# Shaping a nanobody against human CPXM1

A tryptophan, with its broad, flat indole ring, sits between a valine and an arginine in a loop of human probable carboxypeptidase X1 (CPXM1). This protein was the target for a nanobody, a single antibody domain whose binding loops are called CDR1, CDR2 and CDR3.

Target sequence: TGCPPLGLESLRVSDSRLEASSSQSFGLGPHRGRLNIQSGLEDGDLYDGAWCAEEQDADPWFQVDAGHPTRFSGVITQGRNSVWRYDWVTSYKVQFSNDSRTWWGSRNHSSGMDAVFPANSDPETPVLNLLPEPQVARFIRLLPQTWLQGGAPCLRAEILAC

Starting nanobody: EVQLLESGGGEVQPGGSLRLSCAASGFTFSSYAISWYRQAPGKQREWVSTIYSGGKTNYAESVKGRFTISRDNAKNTLYLQMSSLRAEDTAVYYCARHGSRSGYAYDYWGQGTLVTVKP

The two are predicted to dock like this:
């Protein structure tokens, strides 16, 4: 608690440190998965207001490379800001890694099972989830589990870290 | 099949009012932002106003304070209430649902309804 934002919203975390399992298009890529980012308004705008995985992606994930070992403590998510279509993730899991190859999950300490975090129910309202235990790692992934029925997994995010 | 049908256009005097409607079918209306555009003779189509699925609205500077966009999700209908009309508002008005493809909006447009504001 009380850890500051890592810097997705502020652009301190550069686009090159954001990756995803898939994207519906460039304008819905991981570089758009930043808290409070806003959609373009005109046909010529090449960007929308979220990261969105492809609809057929069975294992969607959004990944942030902090660049060095970092104590992750929480996640804030929003749905998709768009002039065309709203979508949002309704639950997700969180994973960590030091090398982007071997991953471990945030766990519900009392059950020993992977923690599932309740996420969004509208396009704009941010939802904060504190991790049950802060984790020291270089990489963090958000793994959408459920999302708006008939829609796609779309999110904007900020990471809390100290 | 996505369909959008505008109505409510006509002739008015300067300072007058009109209410335009756009009936939508063939998609989940409540999940999409819907916009009004207009095209005056000899000019390019210009954006007028957008209402987002959550109810947020946005307006072109030229119409702020005079036009109000609204939607009725139960009736799948978009509205544009126009007041304090000016000669420069003369145009064919279109409603549009923008596609979600990045870089190339996959627009669905109505046939348009003509608004004429007499000089």
């Amino acid at each position: 608690t009380g850890c500051p934002p890592l810097g997705l919203e502020s652009l301190r975390v550069s686009d090159s440190r954001l990756e995803a399992s898939s994207s519906q298009s460039f304008g819905l890529g991981p570089h758009r998965g930043r808290l409070n980012i806003q959609s373009g308004l005109e046909d010529g705008d090449l960007y929308d207001g979220a990261w969105c995985a492809e609809e057929q992606d069975a294992d969607p994930w959004f990944q942030v490379d902090a660049g060095h070992p970092t104590r992750f403590s929480g996640v804030i998510t929003q749905g998709r800001n768009s002039v065309w279509r709203y979508d949002w993730v309704t639950s997700y899991k969180v994973q960590f890694s030091n090398d982007s190859r071997t991953w471990w999950g945030s766990r519900n300490h009392s059950s020993g099972m992977d923690a599932v975090f309740p996420a969004n129910s509208d396009p704009e309202t941010p939802v904060l989830n504190l991790l049950p235990e802060p984790q020291v790692a270089r990489f963090i992934r958000l793994l959408p589990q459920t999302w708006l029925q008939g829609g796609a997994p779309c999110l904007r995010a900020e990471i809390l870290a100290c | 099949e996505v369909q959008l049908l505008e109505s409510g256009g006509g002739e008015v005097q300067p300072g007058g009012s009109l209410r335009l409607s756009c009936a939508a079918s063939g998609f989940t209306f409540s999940s999409y932002a819907i916009s009004w555009y207009r095209q005056a003779p000899g000019k390019q189509r210009e954006w007028v106003s957008t209402i987002y699925s959550g109810g947020k609205t946005n307006y072109a500077e030229s119409v702020k304070g005079r036009f109000t966009i609204s939607r009725d999700n139960a009736k799948n209908t978009l509205y544009l209430q126009m007041s304090s009309l000016r000669a420069e508002d003369t145009a064919v008005y279109y409603c549009a649902r923008h596609g979600s493809r990045s870089g190339y909006a996959y627009d669905y447009w109505g046939q348009g309804t003509l608004v004429t504001v007499k000089p």

A script chose substitutions and applied them to the best design so far, called the parent. Every structure and binding outcome here was predicted by computation, not measured. Residues are numbered sequentially along each chain, not by an antibody convention. The starting nanobody could not be placed on the target with confidence.

## 1. Positions 52, 98, 103 and 105

Under p.Tyr52Met, p.His98Ile, p.Gly103Val and p.Ala105Trp, predicted binding was as poor as before. These substitutions put hydrophobic side chains into CDR2 and CDR3. Such groups can pay off when buried against a matching surface, but no reliable binding arrangement emerged, and the starting nanobody remained the parent.

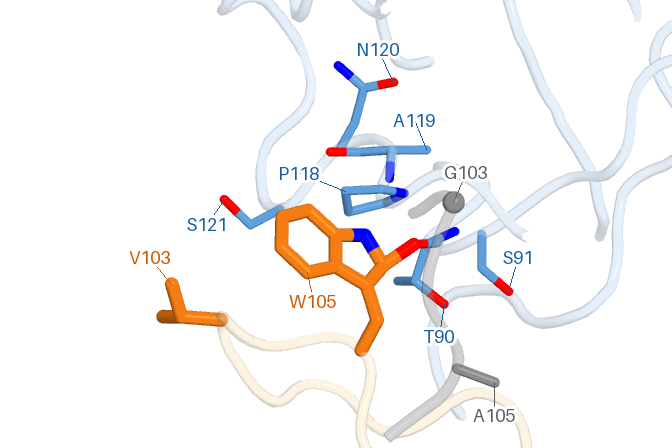
The substitutions p.Ala105Trp and p.Gly103Val near target Thr90, Pro118 and Asn120, with the old binder laid onto the new pose, old side chains in gray, new ones in orange and target residues in blue. Only one of the repeated predictions is pictured each time, with dashes for its possible hydrogen bonds; only those that persist from model to model count as bonds in the text.

## 2. Positions 100, 101 and 106

The variant with p.Ser100Lys, p.Arg101Thr and p.Tyr106Phe was predicted to bind about as weakly as the parent. It shifted a positive charge one place along CDR3 and removed the hydroxyl from an aromatic ring. Its placement stayed uncertain, and it was set aside.

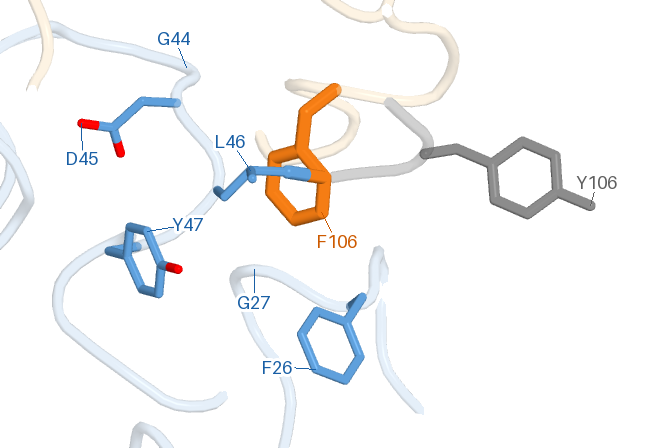
The substitution p.Tyr106Phe near target Phe26, Leu46 and Tyr47, with the old binder laid onto the new pose.

## 3. Positions 100, 101 and 106 again

As a variant of the parent, the design with p.Ser100Thr, p.Arg101Pro and p.Tyr106Phe was an equally poor binder in the prediction. Branched threonine and cyclic proline both restrict a loop's shape, but the nanobody still found no trustworthy position. The parent was unchanged.

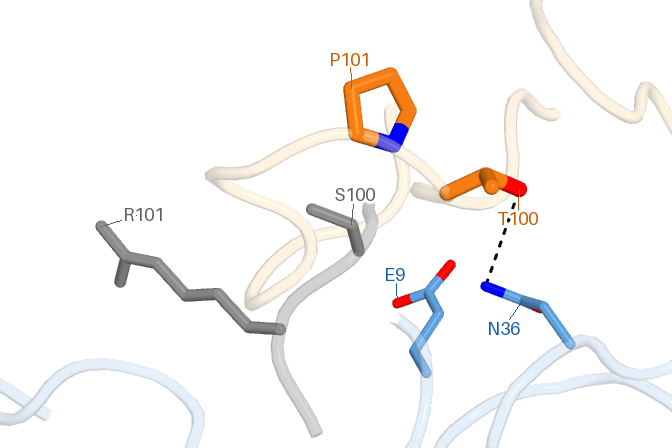
The substitutions p.Ser100Thr and p.Arg101Pro near target Glu9 and Asn36, with the old binder laid onto the new pose.

## 4. Positions 53, 56, 99 and 103

Under p.Ser53Trp, p.Lys56Ser, p.Gly99Phe and p.Gly103Tyr, computed binding remained just as poor. Large aromatics replaced small residues in CDR2 and CDR3, and CDR2 lost a positive charge. As in design 1, added bulk did not yield a credible interface, and nothing was kept.

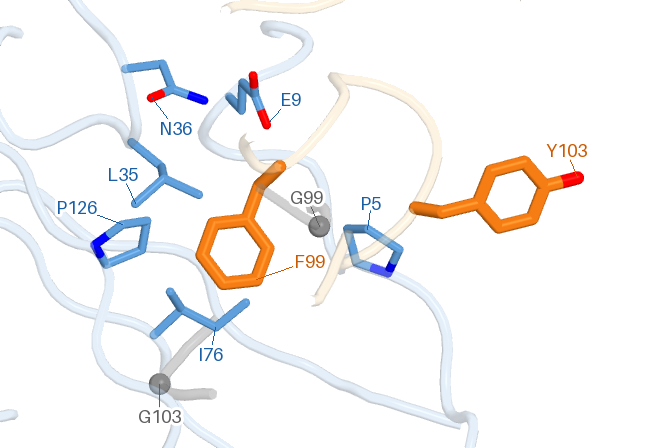
The substitutions p.Gly99Phe and p.Gly103Tyr near target Pro5, Leu35 and Ile76, with the old binder laid onto the new pose.

## 5. Positions 101, 102, 103 and 106

The variant with p.Arg101Thr, p.Ser102Gly, p.Gly103Ser and p.Tyr106Phe was predicted to bind more strongly than the parent. CDR3 lost a long, charged side chain and a ring hydroxyl, and its flexible glycine moved one place earlier. This may have changed the shapes available to the loop, but the placement was too uncertain for contacts to explain the gain. All four substitutions passed into the new parent, with none separable from the others.

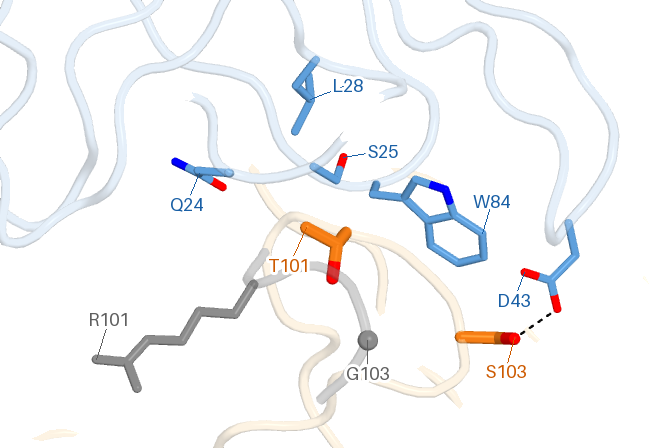
The substitutions p.Gly103Ser and p.Arg101Thr near target Gln24, Asp43 and Trp84, with the old binder laid onto the new pose.

## 6. Position 31

As a variant of the new parent, p.Ser31Met was a weaker predicted binder. A small polar side chain in CDR1 became long and hydrophobic. Without a dependable structure, the cause of the loss stayed unclear. Serine was retained.

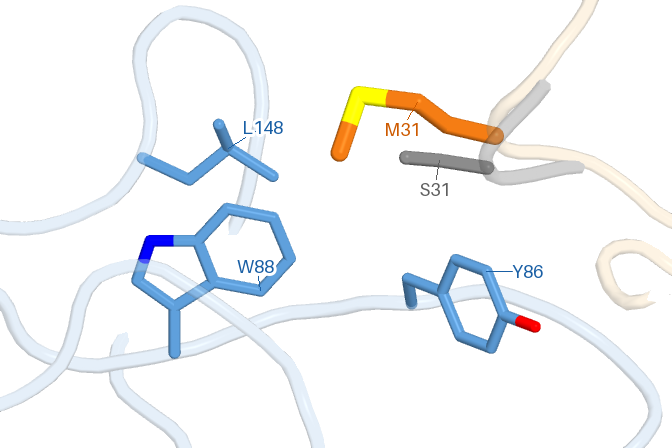
The substitution p.Ser31Met near target Tyr86, Trp88 and Leu148.

## 7. Positions 100 and 101

Under p.Ser100Tyr and p.Thr101Ser, modelled binding was worse. CDR3 gained a large ring and lost a methyl group next to it. Neither complex was certain enough to show which change mattered, and both substitutions were dropped.

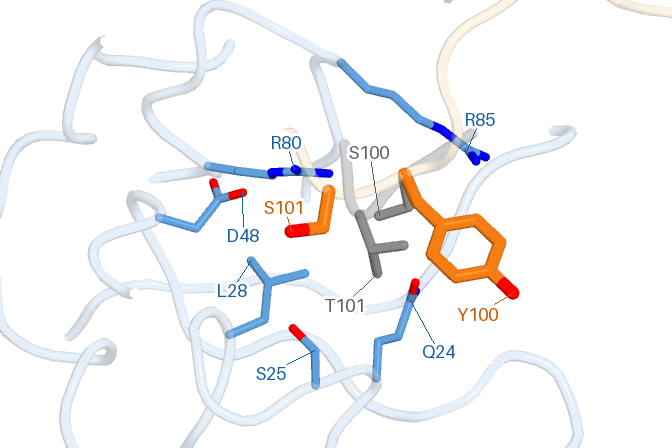
The substitutions p.Ser100Tyr and p.Thr101Ser near target Gln24, Arg80 and Arg85.

## 8. Positions 58 and 101

The variant with p.Asn58Lys and p.Thr101Pro was computed to bind less strongly than the parent. It added a positive charge to CDR2 and constrained the CDR3 backbone, again with no reliable contacts to inspect. Both this design and the previous one removed Thr101, hinting that threonine was useful there, though neither tested it alone. The parent stood.

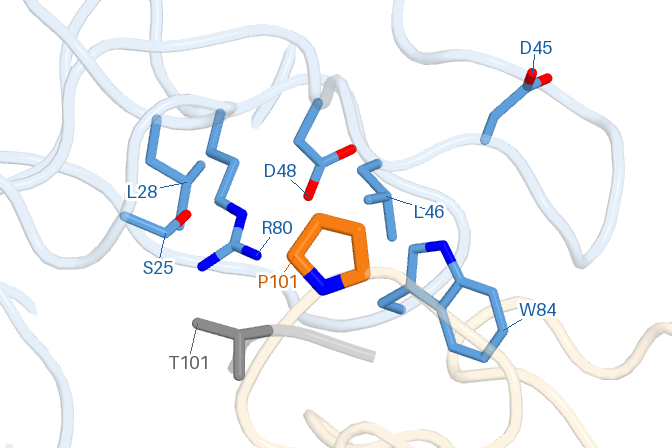
The substitution p.Thr101Pro near target Ser25, Asp48 and Trp84.

## 9. Positions 50, 53 and 99

As a variant of the parent, the design with p.Thr50Arg, p.Ser53Thr and p.Gly99Asp was a far stronger predicted binder. For the first time, the modelled interface was definite enough to read.

In CDR2, Arg50 formed a salt bridge with target Asp43 and lay against target Trp84. Arginine suits such a spot because its flat, positive tip can pair with an acid while its long side chain rests on a ring.

Binder Thr53 hydrogen-bonded to the backbone of target Ser82 and Val83, made a backbone-to-backbone bond with Val83, and nestled against the target loop from Val83 to Tyr86. Threonine keeps serine's hydroxyl while adding a methyl group for packing. In CDR3, Asp99 hydrogen-bonded through its backbone to target Arg85.

Each plausibly contributed, but the gain belonged to the set. This design became the parent.

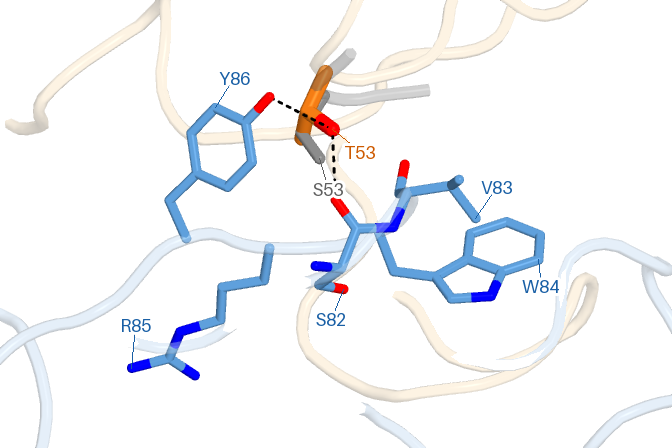
The substitution p.Ser53Thr beside target Ser82, Val83, Trp84, Arg85 and Tyr86.

## 10. Positions 32 and 103

Under p.Tyr32Trp and p.Ser103His, predicted binding was probably worse. In CDR1, Trp32 leaned on target Arg85 as tyrosine had. In CDR3, Ser103 had rested against target Asp43, whereas histidine hydrogen-bonded to the backbone of target Asp43 and Asp45 and touched Gly44 through Leu46. Binder Ser100 also gained contact with target Arg85. These added contacts did not explain the likely decline, and neither substitution was kept.

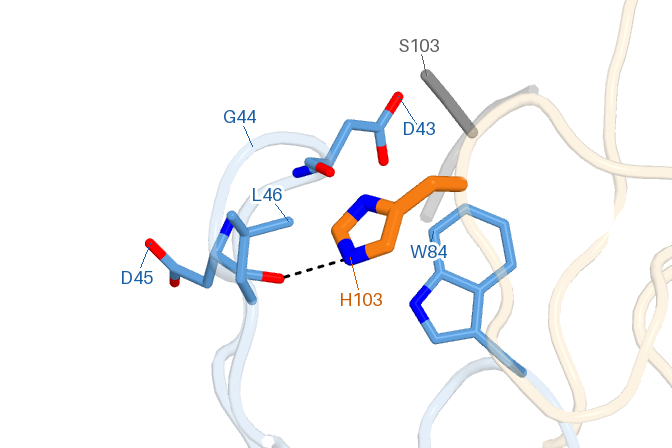
The substitution p.Ser103His near target Asp43, Gly44, Asp45 and Leu46.

## 11. Position 100

The p.Ser100Tyr variant was predicted to bind less strongly than the parent. Ser100 in CDR3 had only grazed target Arg80 and Trp84. Tyrosine reached target Gln24, Glu55, Arg85, Gly151 and Ala152, hydrogen-bonding to Glu55, Arg85 and the backbone of Gly150 and Gly151. Its own backbone bonded to target Arg80, and binder Tyr32, Thr101 and Ser103 gained contacts too.

A busier interface was therefore no guarantee of a better one. Fitting the ring may have strained the loop or displaced water from polar groups, although the contacts alone showed no such cost. Serine stayed.

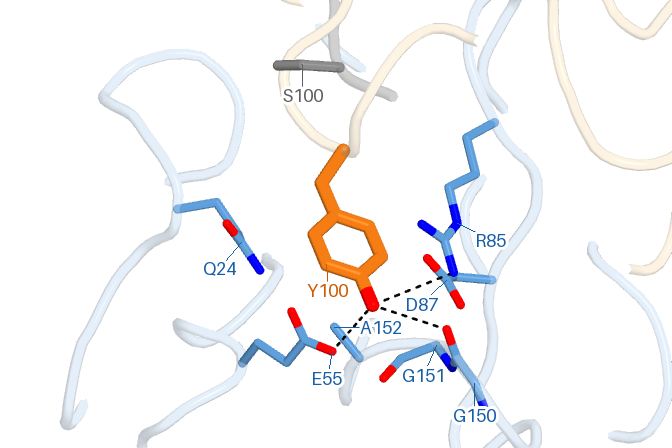
The substitution p.Ser100Tyr near target Gln24, Glu55, Arg85 and Gly150.

## 12. Positions 31, 58 and 100

As a variant of the parent, the design with p.Ser31His, p.Asn58Lys and p.Ser100Tyr was predicted to be about equally effective. Binder His31 kept serine's backbone hydrogen bond and packing with target Tyr86 while extending to Trp88 and Leu148. Binder Lys58 formed a salt bridge with target Asp43, which asparagine had scarcely reached.

This time binder Tyr100 lay against target Trp84, with its backbone bonded to Arg80. Binder Thr101 met target Ser25, and binder Asp99 gained a salt bridge with target Arg85 but approached the similarly charged Glu55.

Because tyrosine alone had been unfavorable, its companions may have offset its cost, but neither was tested alone. The parent was retained.

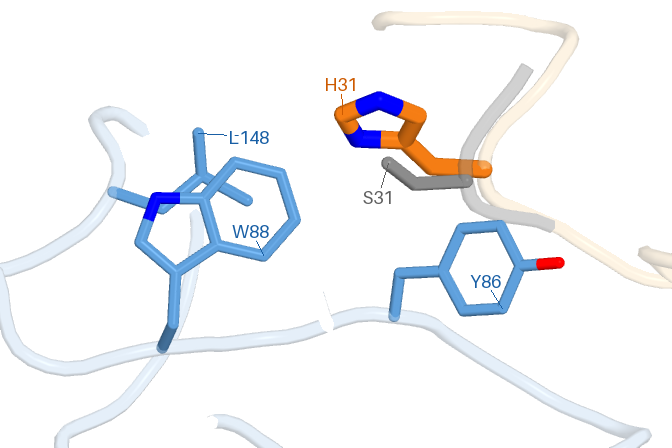
The substitution p.Ser31His near target Tyr86, Trp88 and Leu148.

## 13. Position 56

Under p.Lys56Arg, computed binding was better. Lys56 in CDR2 had merely brushed target Leu41, whereas arginine hydrogen-bonded to that residue's backbone. Both side chains are positive, so the benefit probably came from arginine's longer reach and broader array of hydrogen-bond donors. This design became the parent.

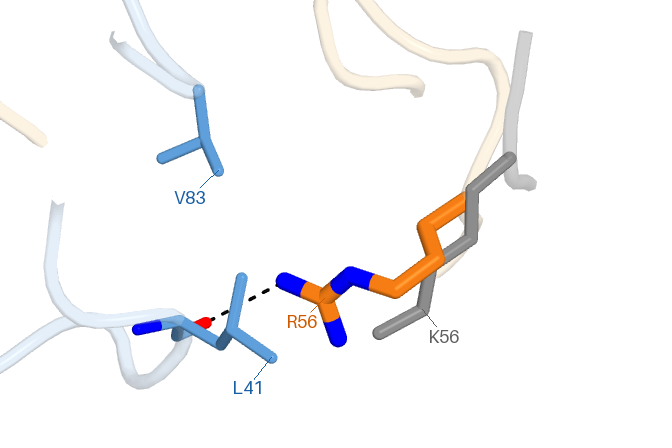
The substitution p.Lys56Arg near target Leu41 and Val83.

## 14. Position 98

The p.His98Leu variant was predicted to bind less strongly than the parent. His98 in CDR3 had packed against target Trp84, but leucine hardly met it. Binder Tyr52 also lost its packing with that tryptophan, and binder Ser103 its packing with target Asp43.

New contacts from binder Asp99, Ser100 and Thr101, to target Arg85, Trp84 and Gly44 respectively, did not compensate, even though the first was a salt bridge. Histidine's flat ring probably fitted the indole better than branched leucine did, and it was retained.

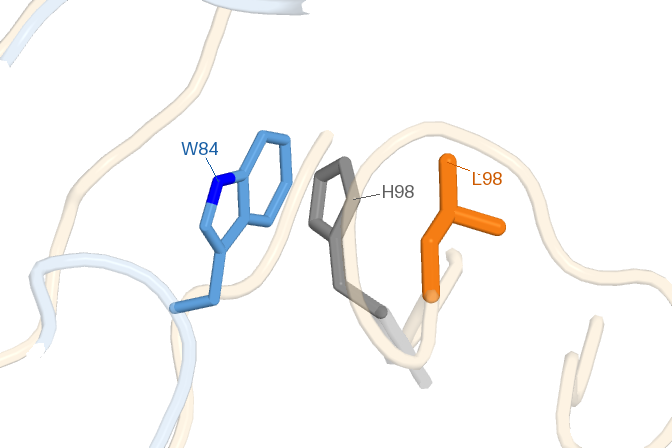
The substitution p.His98Leu beside target Trp84.

## What this target wants from a binder

Design 13 was the best overall, with far better predicted binding than the start and a moderately confident interface. It carried p.Arg101Thr, p.Ser102Gly, p.Gly103Ser and p.Tyr106Phe from design 5, p.Thr50Arg, p.Ser53Thr and p.Gly99Asp from design 9, and p.Lys56Arg.

Final nanobody: EVQLLESGGGEVQPGGSLRLSCAASGFTFSSYAISWYRQAPGKQREWVSRIYTGGRTNYAESVKGRFTISRDNAKNTLYLQMSSLRAEDTAVYYCARHDSTGSYAFDYWGQGTLVTVKP

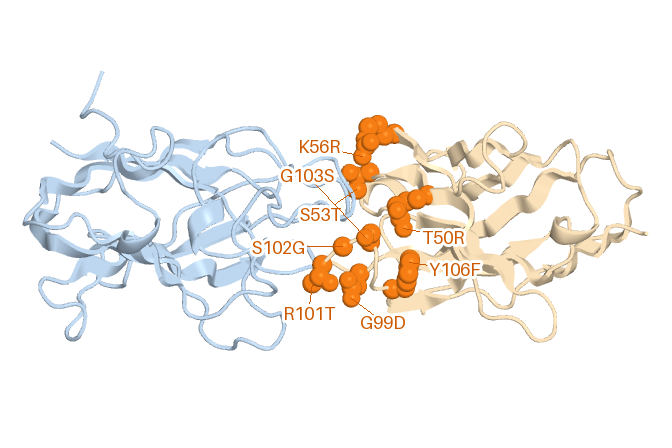
The whole final complex, with the target in pale blue, the binder in pale orange and side chains that differ from the start as orange spheres.

The predictions favored a binder that surrounded target Trp84, here with Ala33, Arg50, Tyr52, Thr53, His98 and Ser103. They also favored backbone pairing along that target loop, with binder Thr53, Ala33 and Ser31 bonded to Val83, Trp84 and Tyr86, respectively.

In CDR2, the favored combination was a long positive side chain at 50 and a tyrosine at 52 to engage target Asp43, a compact hydroxyl-bearing residue at 53, and arginine at 56 to reach the backbone of target Leu41. In CDR3, it was a flat histidine at 98 and a small serine at 100, which in the final model hydrogen-bonded to target Gln24 and Arg80. Of these preferences, only those at 56, 98 and 100 were isolated by single substitutions.

The predictions argued against leucine at binder position 98, tyrosine alone at 100, methionine at 31 in an early parent, and probably enlarging 32 and 103 together. Overall, they favored a close fit around the target's tryptophan and well-placed polar groups over added bulk.